# Mutating a nanobody against dynein light chain

The starting design is a nanobody that lays its CDR2 alongside an N-terminal strand of dynein light chain from *Hepatospora eriocheir*, while CDR1 and CDR3 meet a neighboring helix. All structures and binding outcomes here are computed predictions, and none comes from an experiment.

Target: MGEVKKIKFKSKNVKKILLDFVLEIFANFKEESLPERVNIIKDKLDEKFDGGWNVWCGKHITGVCTYITRTFIEFEHDEVFYTIYQTYTPK

Starting design: QVQLQESGGGLVQAGGSLRLSCKASGIIFSDYSVTWYRQAPGKERELVALIFPSGTVFTVDSVKGRFTISRDNVQNTVYLEMNNLKPEDTAVYYCNATDLRRDVEYWGQGTQVTVSS

Computed backbone of the complex, before any changes:
Amino acid sequence: MGEVKKIKFKSKNVKKILLDFVLEIFANFKEESLPERVNIIKDKLDEKFDGGWNVWCGKHITGVCTYITRTFIEFEHDEVFYTIYQTYTPK
Amino acid sequence: QVQLQESGGGLVQAGGSLRLSCKASGIIFSDYSVTWYRQAPGKERELVALIFPSGTVFTVDSVKGRFTISRDNVQNTVYLEMNNLKPEDTAVYYCNATDLRRDVEYWGQGTQVTVSS
């Protein structure tokens, strides 16, 4: 029986492979601090999906960004908001 | 040929229960992350629940405590048990299978769930 995690998604038009990749990383966090979490998520995304990833988290985030279509992930867990998106891919 | 087939939908009164099934052929479901989505008339498709190969489960807040996702690897099937159904749960429910290692994604055709007041 696997662990159940409660999460609230705010974006709905994201590539499934990206969403699952991020959630699998997130599922493995235990005591990592928020700065450690954003670094880990970005490093793994940059390694797997080639560059240009941006990762933010905090109790309150307000912003507007331009991103590559279907790469915007936004969710909340334990009152922390995570925002993840890609701004370019290398040639 | 890969096929995901949803079943178990139907008409049910508010407060009732249903169990949806998503049976796979052409792939081994235990290697895939499997997600139930739903789409109500006039609304965008939304994620409801997700189960990883590890068995870790995610559910959205709107269905927390009422819906349970599970996997039966012998039957190559994933289930969504829906309890205490509300009219707001009325939608077509879709099964999706994704393999992170191969960047592969499959969708089922959907099963209608209608909850009457």

Numbering is sequential along each chain and follows no antibody scheme. Binder Val57 and Thr59 form backbone hydrogen bonds with the target strand, and binder Phe58 sits between strand and helix. On the helix, binder Ser33 and Thr35 hydrogen-bond to target Asp20 and Lys16, respectively. Each step mutates the parent sequence, the best design so far.

## Step 1: L50I/D103L

Binder Leu50 grazes target Lys16, Asp20 and Leu23, and binder Asp103 rests against target Ile17. What happens with isoleucine at 50 and leucine at 103?

Result: Predicted affinity is essentially unchanged, and the parent sequence stays. Binder Ile50 contacts target Asp20, while binder Leu103 reaches target Ile17, Lys48 and Phe49. The added contacts bring no net gain.

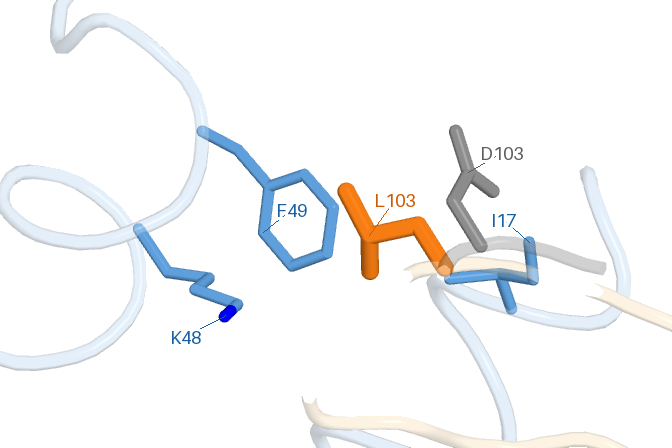
D103L, with the old side chain in gray, the new one in orange, and target Ile17, Lys48 and Phe49 in blue. Dashes in these pictures mark polar contacts in a single prediction; the discussion ignores those that don't recur across predictions.

## Step 2: T35Q/T98M

Binder Thr35 hydrogen-bonds to target Lys16, and binder Thr98 skims target Lys16, Ile17 and Asp20. How do the longer glutamine and methionine fare?

Result: The variant ranks far worse and is dropped. It cannot be placed reliably on the target. Disrupting the Lys16 bond is a possible cause, but either mutation could be responsible.

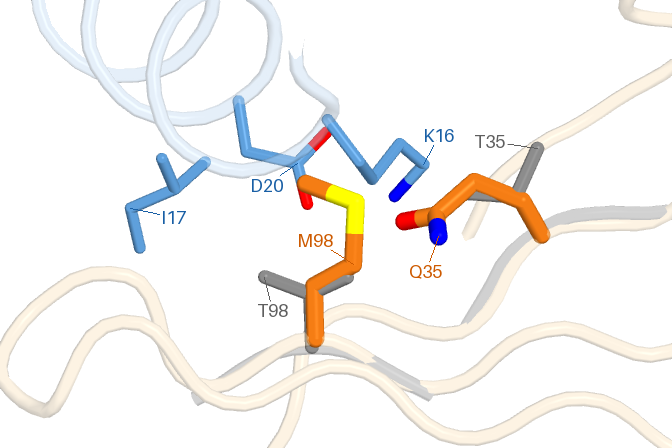
T35Q/T98M laid onto the earlier design's pose, near target Lys16, Ile17 and Asp20.

## Step 3: F58P

Binder Phe58 nestles among target Lys5, Ile7, Leu23, Phe26 and Ala27. What does proline do here?

Result: Predicted affinity falls sharply, and the mutation is rejected. No dependable binding mode emerges. Proline restricts the backbone and lacks an amide hydrogen, so it probably distorts the segment that pairs with the target strand.

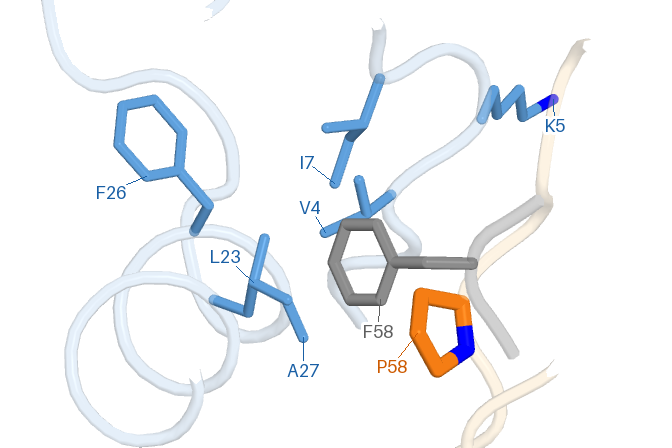
F58P among target Lys5, Ile7, Leu23, Phe26 and Ala27.

## Step 4: T35N/T56S

Binder Thr35 bonds to target Lys16, while binder Thr56 lightly brushes target Gly2, Glu3 and Ala27. How do asparagine and serine, both still polar, compare?

Result: This is a far poorer predicted binder, with no trustworthy placement, and it is discarded. Both variants that replace Thr35 fare badly, hinting that threonine suits this spot, though neither isolates it.

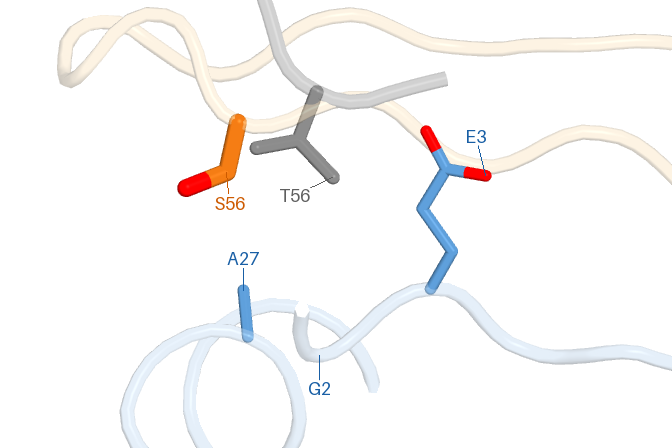
T56S beside target Gly2, Glu3 and Ala27.

## Step 5: V57R/D103L

Binder Val57 pairs its backbone with target Glu3 and Lys5 and touches Val4, while binder Asp103 meets target Ile17. What follows from arginine at 57 and leucine at 103?

Result: Predicted affinity rises, making this the parent sequence. Binder Arg57 keeps the pairing and adds a hydrogen bond to the target's Gly2 backbone. Binder Leu103 covers target Ile17, Lys48 and Phe49, a largely nonpolar patch, and binder Thr98 gains a bond to target Asp20. Step 1 suggests that Arg57 contributes, although L50I may have masked a benefit from Leu103 there.

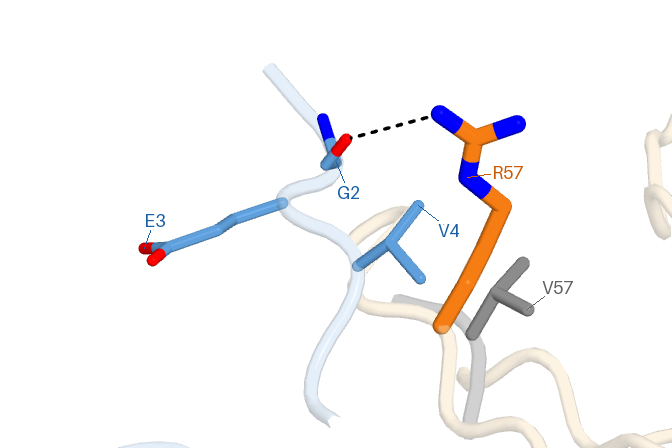
V57R alongside target Gly2, Glu3 and Val4.

## Step 6: F58Y/L103W

Binder Phe58 contacts target Lys5, Ile7, Phe26 and Ala27, and binder Leu103 lies on target Ile17, Lys48 and Phe49. What do tyrosine and tryptophan do?

Result: The pair is predicted to weaken binding greatly and is not kept. The complex is too uncertain to read, but a buried hydroxyl at 58 or excess bulk at 103 could be costly.

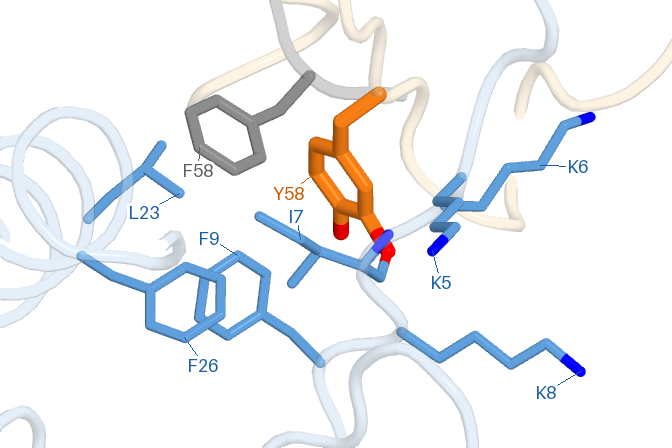
F58Y with nearby target residues, including Lys5, Ile7, Leu23 and Phe26.

## Step 7: P53S

Binder Pro53 makes only glancing contact with target Glu24. How does serine compare?

Result: The design ranks worse, so proline stays. Binder Ser53 finds no lasting contact, binder Thr59 loses its backbone bond to target Ile7, and binder Thr98 switches its bond from target Asp20 to Lys16. Proline may help by holding CDR2 in shape.

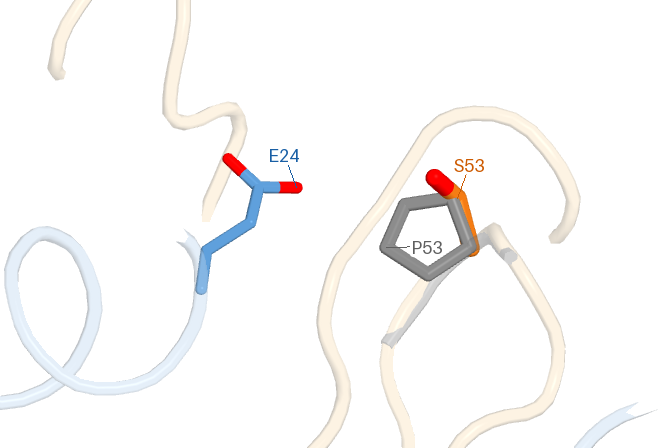
P53S near target Glu24.

## Step 8: R57T/L103F

Binder Arg57 hydrogen-bonds to target Gly2, Glu3 and Lys5, and binder Leu103 touches target Ile17, Lys48 and Phe49. What if they become threonine and phenylalanine?

Result: Predicted affinity decreases steeply, and the parent sequence stands. No reliable arrangement is found. As in step 6, an aromatic ring may fit poorly at 103, but the loss of Arg57 could matter too.

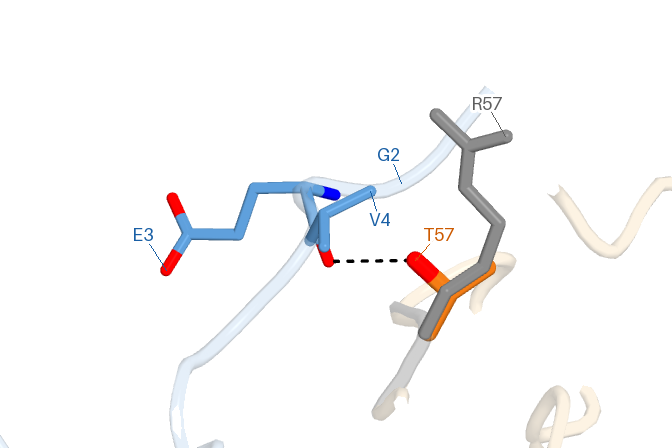
R57T next to target Gly2, Glu3 and Val4.

## Step 9: F58W/N96L

Binder Phe58 lies against target Lys5, Ile7, Phe26 and Ala27, and binder Asn96 against target Lys16. How do tryptophan and leucine perform?

Result: The variant is a poorer predicted binder and is set aside. Binder Trp58 adds contact with target Lys6 and binder Leu96 still meets target Lys16, but binder Leu50 loses target Leu23. The larger ring may wedge the surfaces apart, or Lys16 may prefer a polar neighbor.

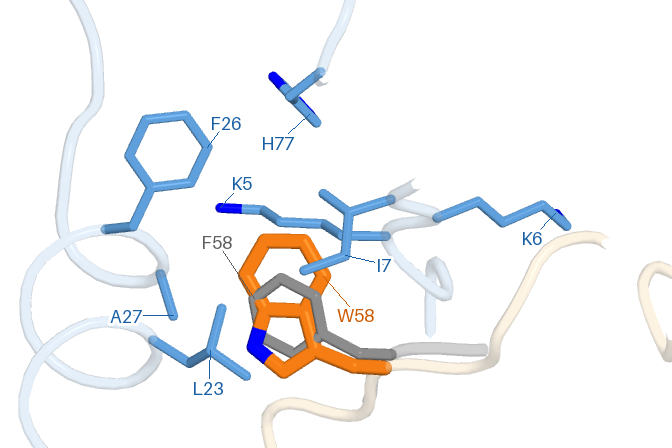
F58W amid target Lys5, Lys6, Ile7, Leu23, Phe26, Ala27 and His77.

## Step 10: T56I/F58I

Binder Thr56 touches target Lys5 and Ala27, and binder Phe58 touches both, plus target Ile7 and Phe26. What does isoleucine at both positions do?

Result: The design ranks better, and both mutations carry forward. Binder Ile56 meets target Gly2 and Ala27, and binder Ile58 meets target Leu23. The backbone of binder Arg57 now pairs with target Gly2 and Val4, while binder Thr98 loses its bond to target Asp20. Compact nonpolar side chains may let the strands settle together more comfortably, though the credit cannot be divided.

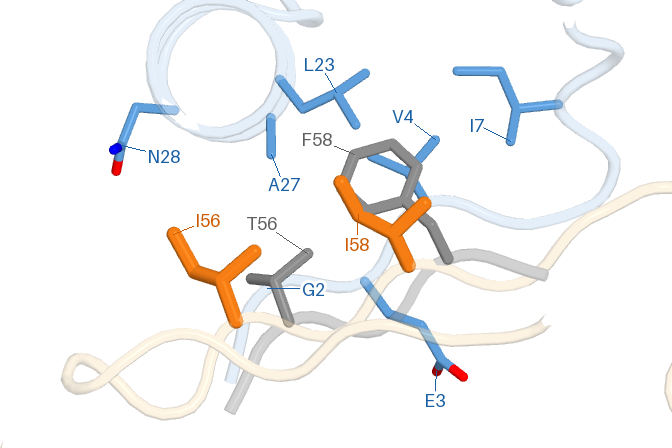
T56I/F58I with target residues including Gly2, Val4, Leu23 and Ala27.

## Step 11: G55F/I58F

Binder Gly55 scarcely reaches target Gly2, and binder Ile58 leans on target Leu23. What happens when both become phenylalanine?

Result: Predicted affinity falls a long way, and neither is kept. Binder Phe58 recovers its broad contacts and Phe55 adds almost nothing, while binder Thr59 and Asp61 lose backbone bonds to target Ile7. The ring at 58, or lost glycine flexibility at 55, may upset the strand pairing.

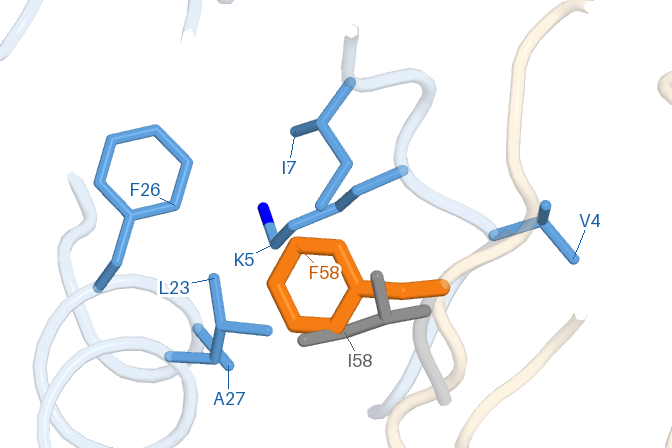
I58F facing target Val4, Lys5, Ile7, Leu23, Phe26 and Ala27.

## Step 12: T98K

Binder Thr98 rests on target Ile17. What is the effect of lysine?

Result: It ranks far worse and is rejected. The nanobody adopts a different pose, with its Lys98 just grazing target Glu24 and Asn28. A long, positive side chain probably fits badly beside target Lys16 and Ile17.

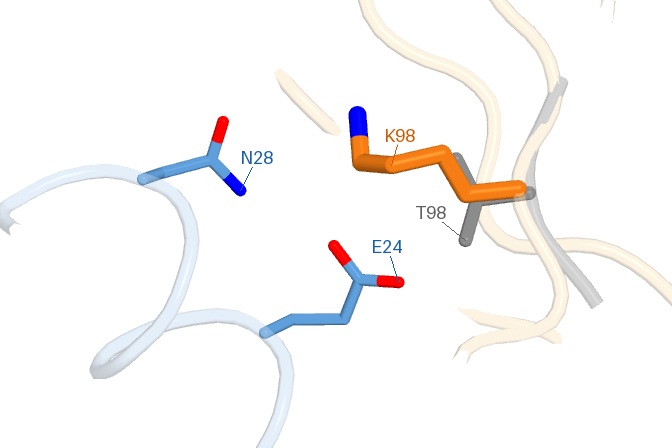
T98K near target Glu24 and Asn28, with the old binder laid onto the new pose.

## Step 13: R57W/I58K

Binder Arg57 pairs with target Gly2 and Val4, and binder Ile58 contacts target Leu23. How do tryptophan and lysine fare?

Result: This far poorer predicted binder is dropped. Its placement is unresolved, but burying a charge against target Leu23 is a plausible penalty, and tryptophan may add to it.

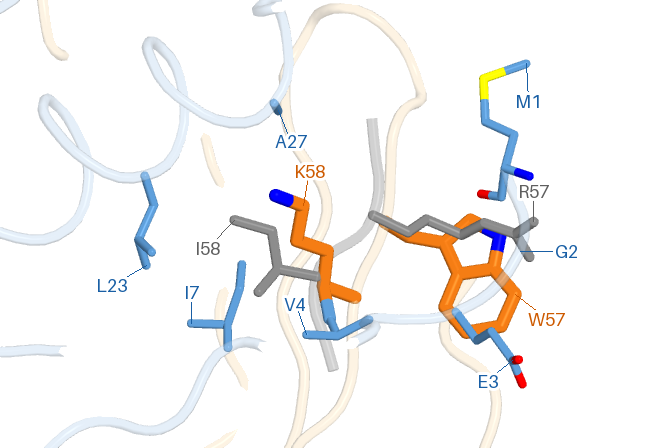
R57W/I58K with target residues including Gly2, Glu3, Val4 and Leu23.

## Step 14: F52N/R57I

Binder Phe52 spans target Asp20, Leu23 and Glu24, while binder Arg57 bonds to target Gly2 and Val4. What do asparagine and isoleucine change?

Result: Together they are predicted to weaken binding severely, so the parent sequence remains. The nanobody slides: its Asn52 hydrogen-bonds to target Glu24, and its Ile57 replaces Thr59 and Asp61 as the backbone partner of target Ile7. Either mutation may remove an anchor that keeps the strands aligned.

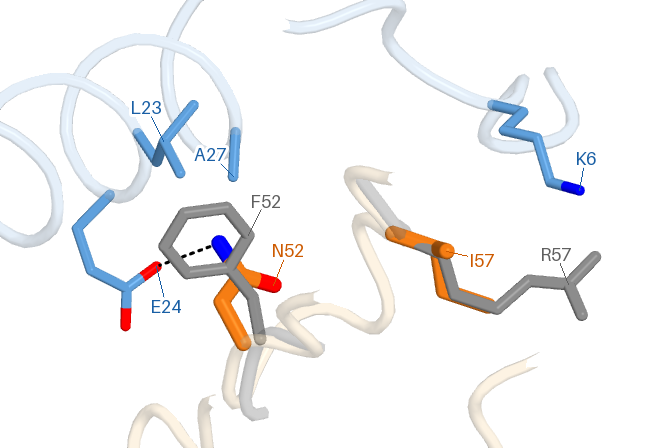
F52N/R57I near target Lys6, Leu23, Glu24 and Ala27, with the old binder laid onto the new pose.

## Step 15: T98I

Binder Thr98 sits against target Ile17. What is the effect of isoleucine?

Result: Predicted affinity increases, and the mutation joins the parent sequence. Binder Ile98 contacts target Lys16, Ile17 and Asp20. It keeps threonine's branching but trades the hydroxyl for an ethyl group, which likely fits the helix's nonpolar atoms more snugly.

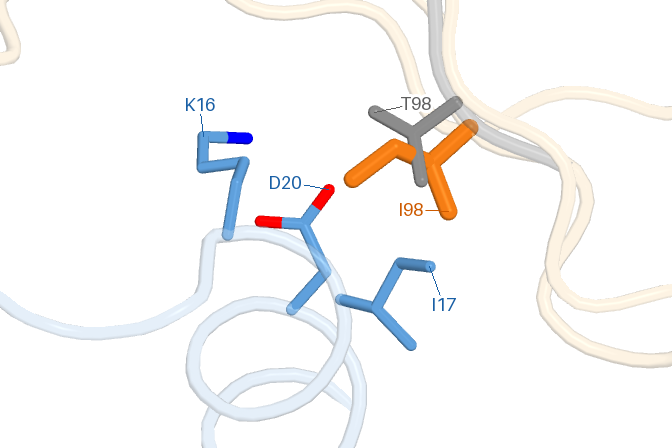
T98I against target Lys16, Ile17 and Asp20.

## Step 16: L103P

Binder Leu103 covers target Ile17, Lys48 and Phe49. How does proline compare?

Result: The variant ranks worse, and leucine stays. Binder Pro103 holds no consistent contact, and the backbone pairing of binder Arg57 shifts. This single mutation suggests that covering the patch matters, although proline may also reshape CDR3.

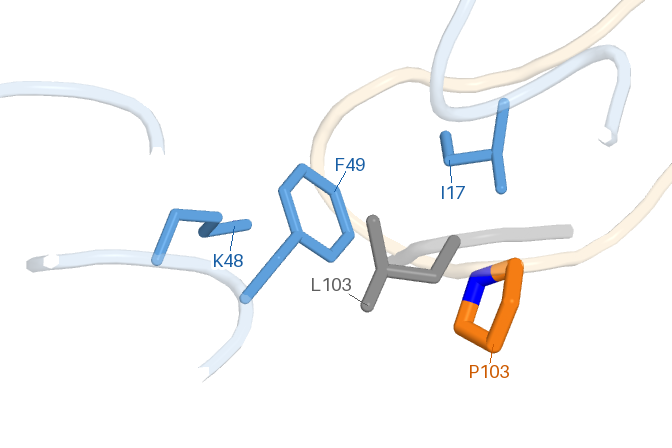
L103P near target Ile17, Lys48 and Phe49.

## V57R/D103L/T56I/F58I/T98I in combination

The best design is that of step 15, a far better predicted binder than the start, with a confidently modelled interface.

Final design: QVQLQESGGGLVQAGGSLRLSCKASGIIFSDYSVTWYRQAPGKERELVALIFPSGIRITVDSVKGRFTISRDNVQNTVYLEMNNLKPEDTAVYYCNAIDLRRLVEYWGQGTQVTVSS

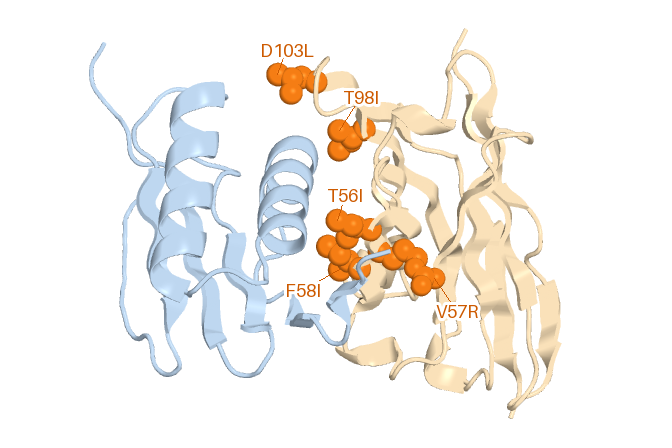
The final complex, with the target in pale blue, the binder in pale orange and side chains that differ from the start as orange spheres.

## What this target wants

The predictions favor backbone pairing between binder positions 57, 59 and 61 and the target's N-terminal strand region. Arginine suits 57, where it ends up in a salt bridge with target Glu3, and isoleucines suit 56 and 58, though all three arrive in double mutations.

Along the helix, they favor polar binder residues Ser33, Thr35 and Asn96 opposite target Asp20 and Lys16. Nonpolar contact surrounds these bonds: binder Leu50, Phe52 and Ile58 meet target Leu23, while binder Ile98, Leu100 and Leu103 gather around target Ile17.

They disfavor proline at binder positions 58 and 103, lysine at 98 and serine in place of Pro53. Double mutations also caution, less firmly, against replacing binder Thr35, Phe52 or Arg57, adding bulk or charge at 58, and putting aromatic rings at 103.